User: What is the target, and where is its site?

Expert: It is a YrhB domain-containing protein from Alphaproteobacteria. The site spans loops, strands and helices, mixing acidic and hydrophobic side chains. Every structure and outcome here comes from a predictive model, not from binding measurements.

User: The binder is a nanobody, and each chain is numbered sequentially.

Target: MLTQDDAVALAKQHVFRLDPDFVVYAEPIVSGDFGWVFGYESNEFLRTENSGDMLAGNAPLLVERQTGAIHTLGTASPVEFYVENYLRTGDPHSSDCD

Starting nanobody: QVQLVESGGGLVRPGGSLRLSCAASGSISGIFFYGWYRQAPGKQRELVARIFKGGSTEYADSVKGRFTISRDNAKNAVYLQMNSLKPEDTAVYYCNALRYYYGKQVYWGQGTQVTVSS

The two are predicted to dock like this:
């Protein structure tokens, strides 16, 4: 069972491997028994918010409370849609299973 | 869409105080954070303060202990209380908001001028 601080640390490691300039917002977008969903951005954008530095298409990350496994969500639907799919099937991108 | 309107800027002497307000309207459900940024002439825009939907806050080192960001959810308003103002705080102050709804959406206000001068 992870704490939120544990989950933030894992998400930070994950995005750092994508790019050393990437940082994670410590406050989750949503959270629950499943774990946490975090947004991330480039450090350059966070300091200045110049539009040219804003990441495009960087979907939020779901970190599982029990395992620390990370799932990249999507941007085509609300965050809640991907979380609901995850809760139902274990896959945020599942199209059905009702 | 989200509209943000700042107010409360003005001219003040060093050591003085101002309170900036940012009124949010439109589709404000899902706002993840509000922020205040500032831009002085000839400088890049910089973060001043940010407040997340869960209430946590972040501040630039240069304003810690002097500025306080807060929000009133009933009024859909965000405030920046600025105390012990210095000439270095002179800038246009911008309110912004980040919303997670079909991806990321970032909104900006028009800015309000703060001038700290003897």

In the nanobody's CDR3, Leu98 grazes target Tyr25, and Val106 grazes target Glu49 and Met54. What about phenylalanine in place of Leu98 and isoleucine in place of Val106?

Expert: Predicted binding is improved, and this variant becomes the parent sequence. Both larger side chains reach target Phe45, probably filling space beside its ring.

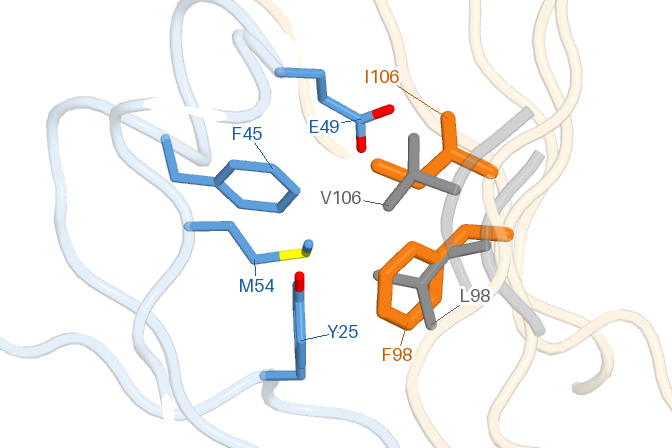
Phe98 and Ile106 near target Tyr25, Phe45, Glu49 and Met54, with old side chains gray, new ones orange and target residues blue. In every panel, a dashed line is a polar contact in that particular model; only those that persist from model to model count as bonds in the text.

User: Lys53 in CDR2 hydrogen-bonds to target Ile29's backbone, and Tyr101 rests on target Pro78. What about valine in place of Lys53 and aspartate in place of Tyr101?

Expert: The variant scores below the parent. Its placement is uncertain, so contacts cannot explain why.

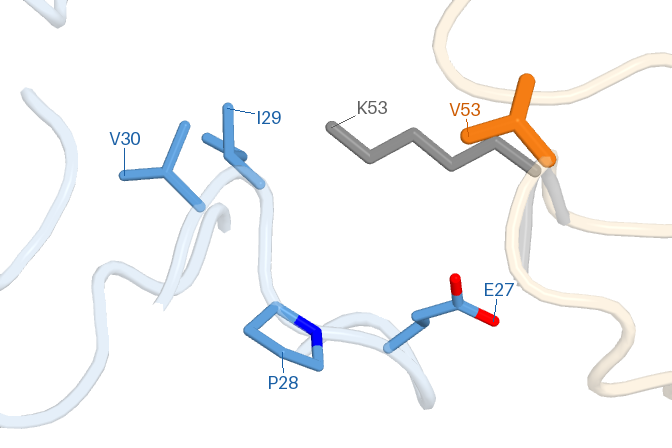
Valine replacing Lys53, near target Glu27, Pro28 and Ile29.

User: Phe33 in CDR1 touches target Tyr25 and Glu49, while Arg50 hydrogen-bonds to target Leu46's backbone. And tyrosine in place of Phe33, with isoleucine in place of Arg50?

Expert: Predicted binding is about unchanged, so the parent stays. Tyr33 hydrogen-bonds to Glu49, but Ile50 makes no lasting contact; gain and loss may cancel.

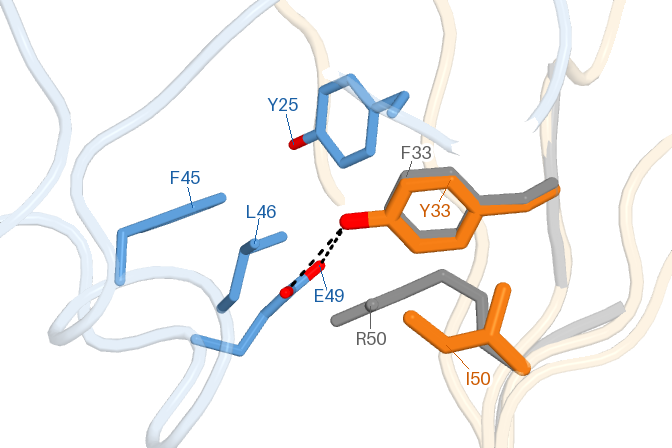
Tyr33 and Ile50 near target Tyr25, Leu46 and Glu49.

User: Gly54's backbone hydrogen-bonds to target Glu27, and Tyr100 lies against target Ile29 and Pro60. How about leucine in place of Gly54 and arginine in place of Tyr100?

Expert: Predicted affinity is far lower, with no reliable binding geometry. Leucine may strain the CDR2 turn, and arginine's charge may suit that hydrophobic patch poorly.

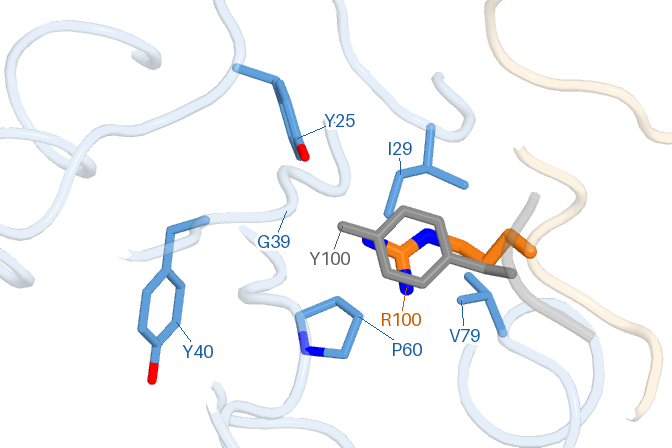
Arg100, overlaid on the parent's pose, near target Tyr25, Ile29 and Pro60.

User: Lys53 bonds to target Ile29, and Ile106 touches target Phe45. What about tyrosine in place of Lys53 and leucine in place of Ile106?

Expert: The pair is predicted to be very harmful. The model cannot settle on a pose, leaving the cause open.

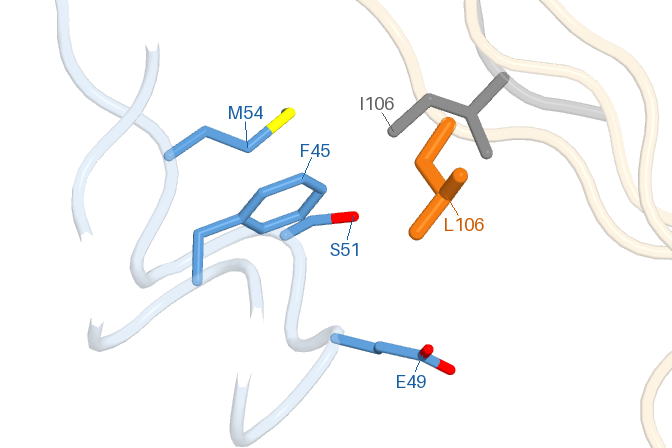
Leucine replacing Ile106, near target Phe45, Ser51 and Met54.

User: Phe33 touches target Tyr25 and Glu49; Ser56 hydrogen-bonds to target Glu27 through backbone and side chain. And tyrosine in place of Phe33, with threonine in place of Ser56?

Expert: This scores above the parent and replaces it. Tyr33 adds a hydrogen bond to Glu49. Thr56 keeps serine's bonds while nestling against Glu27, which Gly55's backbone now also engages. Hydroxyls plausibly suit both carboxylates, though neither mutation is isolated.

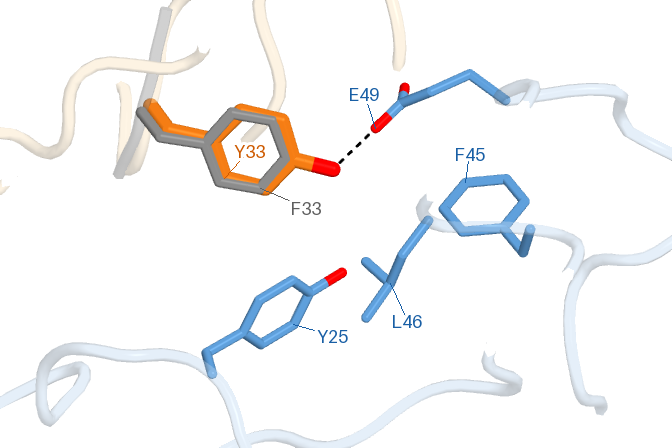
Tyrosine replacing Phe33, near target Tyr25 and Glu49.

User: Gly54 and Thr56 both hydrogen-bond to target Glu27. What about arginine in place of Gly54 and valine in place of Thr56?

Expert: Predicted binding is reduced. Arg54 bonds to target Pro28's backbone and Val56 still touches Glu27, but positions 54 to 56 lose their hydrogen bonds to that glutamate, the likely cost.

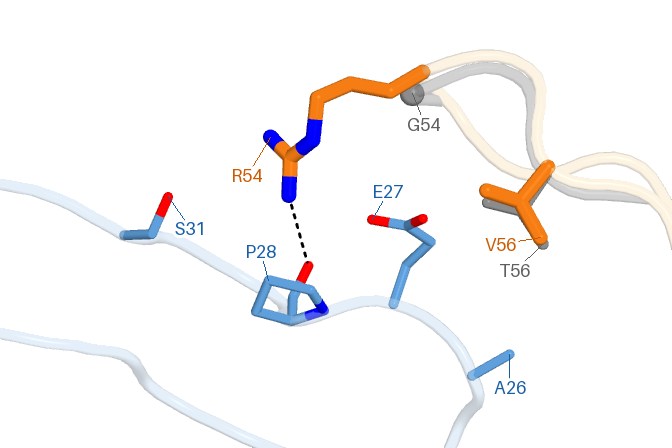
Arg54 and Val56 near target Ala26, Glu27 and Pro28.

User: Tyr100 covers target Tyr25, Ile29, Pro60 and Val79; Tyr102 meets target Ser77 and Pro78. How about arginine in place of Tyr100 and leucine in place of Tyr102?

Expert: The variant scores far below the parent and has no dependable pose. Both Arg100 variants fare badly, suggesting this patch prefers a ring, though each carries another mutation.

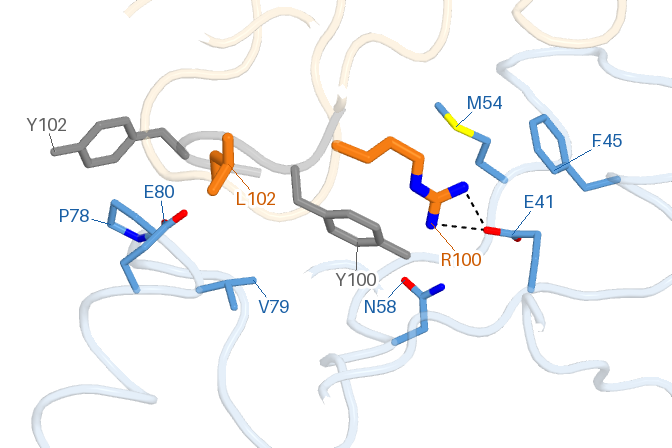
Arg100 and Leu102, shown with target Phe45, Met54, Pro78 and Val79.

User: Thr56 bonds to target Glu27, and Phe98 leans on target Tyr25. And histidine in place of Thr56, with leucine in place of Phe98?

Expert: Predicted affinity is lower. His56 touches target Ala26 and Glu27, keeping the backbone hydrogen bond but not the side-chain one, and Leu98 only brushes Tyr25. Either loss could matter.

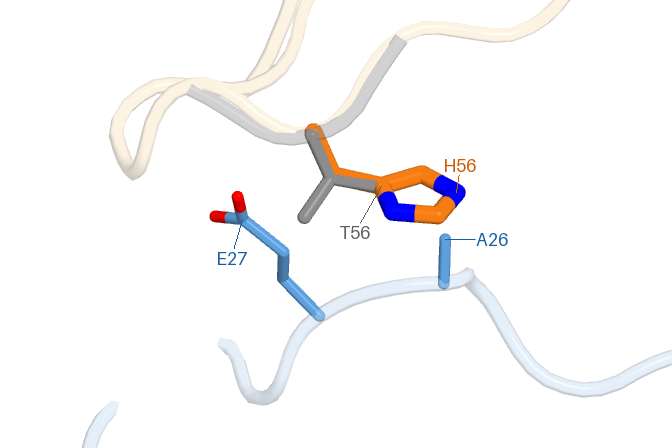
Histidine replacing Thr56, near target Ala26 and Glu27.

User: With Thr56 on target Glu27 and Ile106 on target Phe45, what about arginine in place of Thr56 and valine in place of Ile106?

Expert: Together they are predicted to be harmful. Despite its positive charge, Arg56 leaves Glu27 for target Ala26, while Val106 hardly reaches Phe45. Fit seems to matter more than charge here.

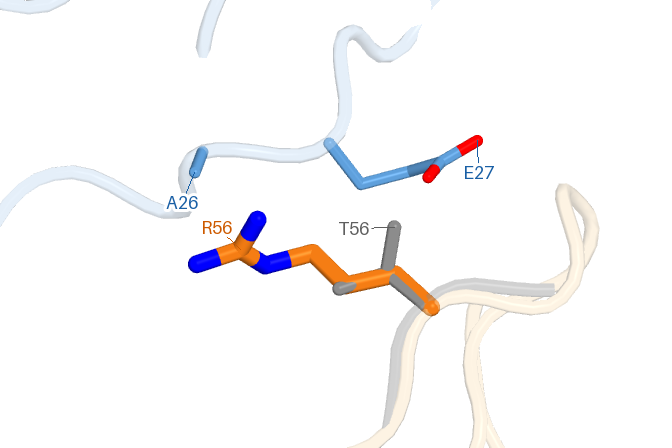
Arginine replacing Thr56, near target Ala26 and Glu27.

User: Tyr101 rests on target Pro78, and Gln105 has no stable contact. How about aspartate in place of Tyr101 and serine in place of Gln105?

Expert: The pair is predicted to be helpful and is carried forward. Neither new residue holds the target, although Arg50 now lies against target Leu46 and Ile106 against target Met54. The effect may be indirect; the contacts do not clearly explain it.

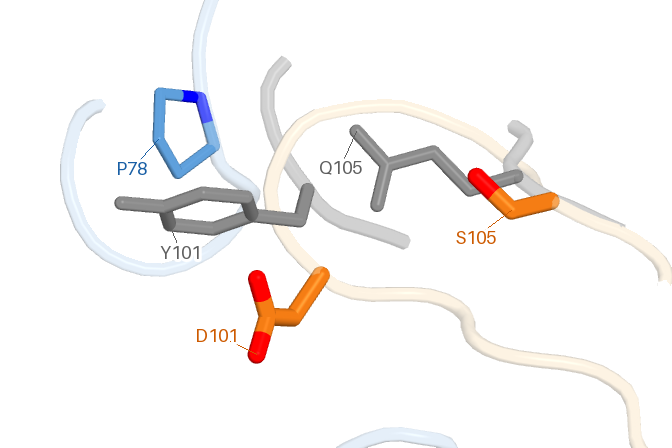
Asp101 and Ser105, shown with target Pro78.

User: Phe52 spans target Tyr25, Ala26 and Glu27, and Thr56 bonds to Glu27. And leucine in place of Phe52, with valine in place of Thr56?

Expert: Predicted binding is greatly reduced. Leu52 loses Tyr25, as does Phe98, and Val56 lacks the hydroxyl that bonded to Glu27. Aromatic packing and hydrogen bonding probably both suffer.

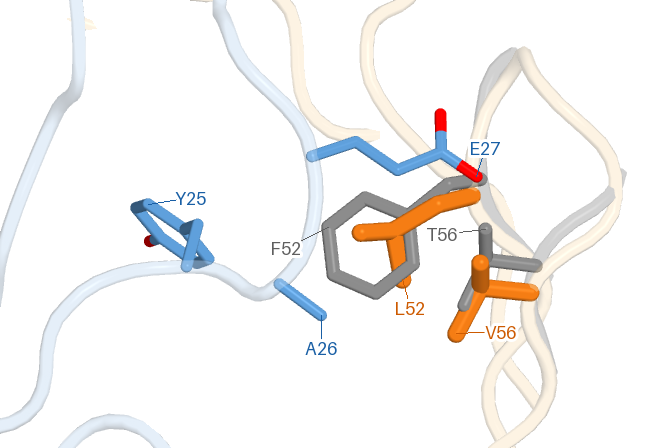
Leu52 and Val56 near target Tyr25, Ala26 and Glu27.

User: Phe32 covers target Tyr25, Glu27, Pro28 and Ile29. Lys104 salt-bridges to target Glu41, hydrogen-bonds to target Asn58 and touches target Met54. What about isoleucine in place of Phe32 and proline in place of Lys104?

Expert: This scores far below the parent, with no trustworthy placement. Losing a broad ring or a charge partner could each be responsible.

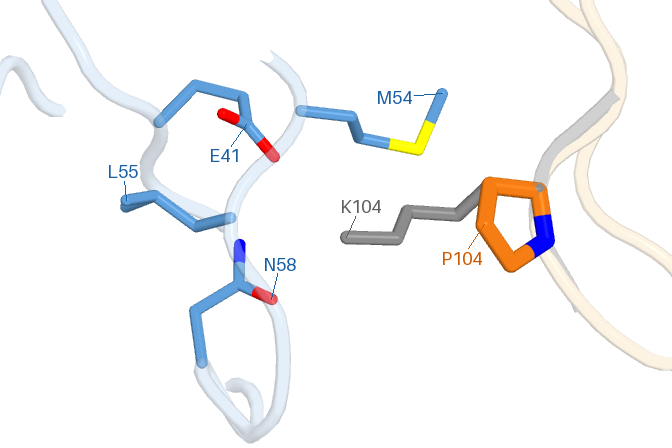
Pro104, overlaid on the parent's pose, near target Glu41, Met54 and Asn58.

User: Lys53 now only skims target Glu27, while Lys104 holds target Glu41 and Asn58. How about valine in place of Lys53 and proline in place of Lys104?

Expert: Predicted affinity is much lower. Both new residues make only glancing contact. Proline cannot supply lysine's salt bridge or hydrogen bond, a likely cause, though Val53 may contribute.

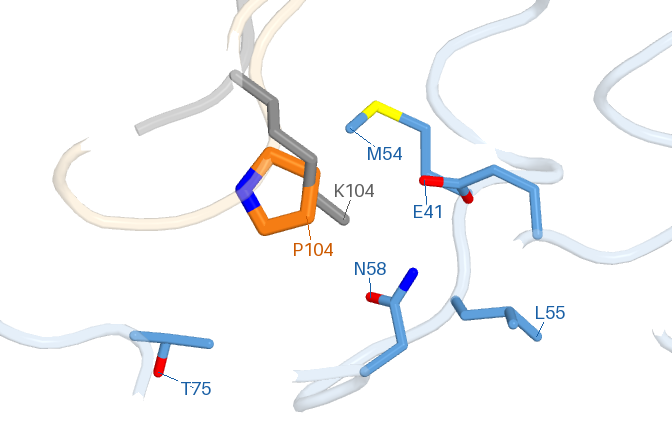
Proline replacing Lys104, near target Glu41, Met54 and Asn58.

User: Phe32 stretches from target Tyr25 to Ile29, and Ile106 touches target Phe45, Ser51 and Met54. And isoleucine in place of Phe32, with valine in place of Ile106?

Expert: The model predicts great harm. Ile32 keeps only Tyr25 and Val106 only Phe45, so the smaller side chains probably leave gaps.

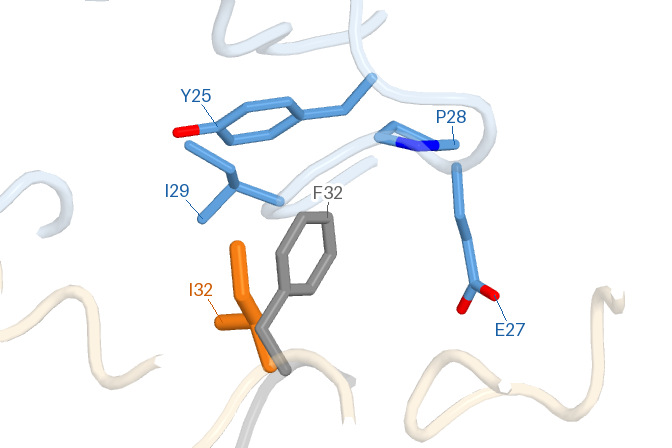
Isoleucine replacing Phe32, near target Tyr25, Glu27, Pro28 and Ile29.

User: Lys53 skims target Glu27, and Phe98 bridges target Tyr25 and Phe45. What about valine in place of Lys53 and leucine in place of Phe98?

Expert: Predicted binding is sharply reduced. Val53 likewise skims Glu27, while Leu98 misses Phe45 and scarcely meets Tyr25. That suggests the ring matters, yet every variant replacing Lys53 also scores lower, for reasons its contacts leave unclear.

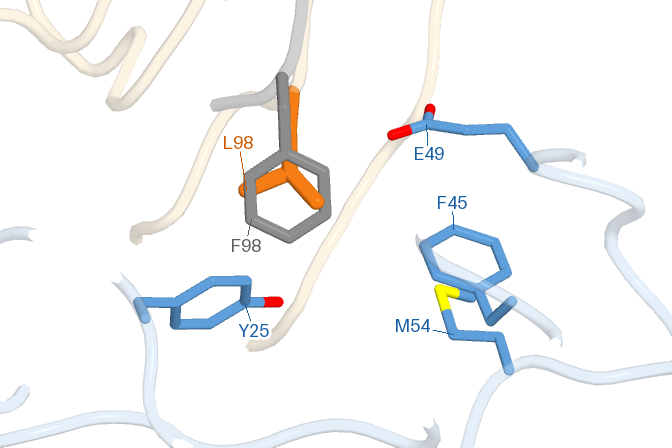
Leucine replacing Phe98, near target Tyr25 and Phe45.

User: Tyr102 rests on target Pro78, and Ile106 on target Phe45, Ser51 and Met54. How about histidine in place of Tyr102 and tryptophan in place of Ile106?

Expert: The variant scores below the parent. His102 retains Pro78. Trp106 trades Ser51 for a hydrogen bond to target Glu49, but Phe98 loses Phe45, perhaps crowded out.

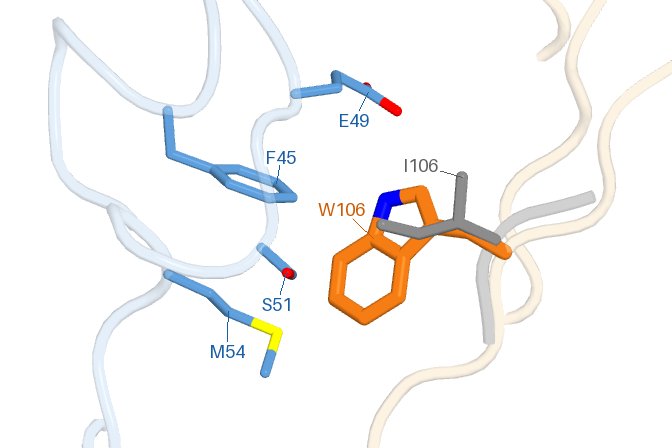
Tryptophan replacing Ile106, near target Phe45, Glu49, Ser51 and Met54.

User: Which design comes out best?

Expert: The one carrying Tyr33, Thr56, Phe98, Asp101, Ser105 and Ile106. It scores far above the start, with moderate confidence in its predicted interface.

Final nanobody: QVQLVESGGGLVRPGGSLRLSCAASGSISGIFYYGWYRQAPGKQRELVARIFKGGTTEYADSVKGRFTISRDNAKNAVYLQMNSLKPEDTAVYYCNAFRYDYGKSIYWGQGTQVTVSS

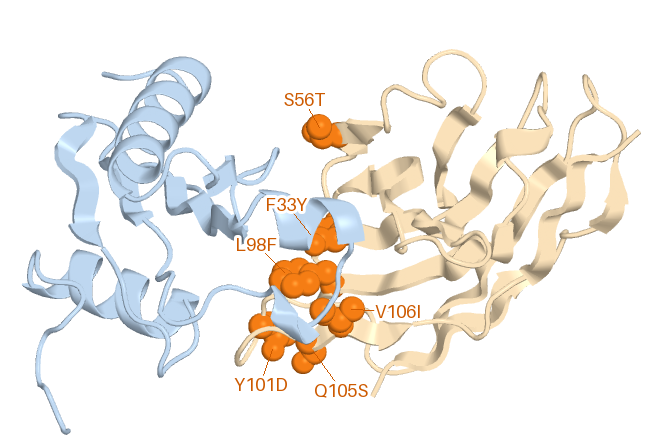
The final complex, target pale blue and binder pale orange, with side chains that differ from the start as orange spheres.

User: What does this target want from a binder?

Expert: The predictions favor aromatic rings at binder positions 32, 52, 98 and 100 around target Tyr25 and its neighbors, with Phe98 and a medium-sized Ile106 against target Phe45.

They also favor well-placed partners for the target's glutamates: Gly54, Gly55 and a small hydroxyl side chain at 56 for Glu27; Tyr33, Arg50, Asn96 and framework Tyr37 for Glu49; and Lys104 for Glu41. Binder positions 101 and 105 accept small polar residues.

Because mutations come in pairs, individual effects remain inferences. Still, the predictions argue against shrinking those rings, putting arginine at 100, enlarging Gly54, removing the hydroxyl at 56, or replacing Lys53, Lys104 or Ile106.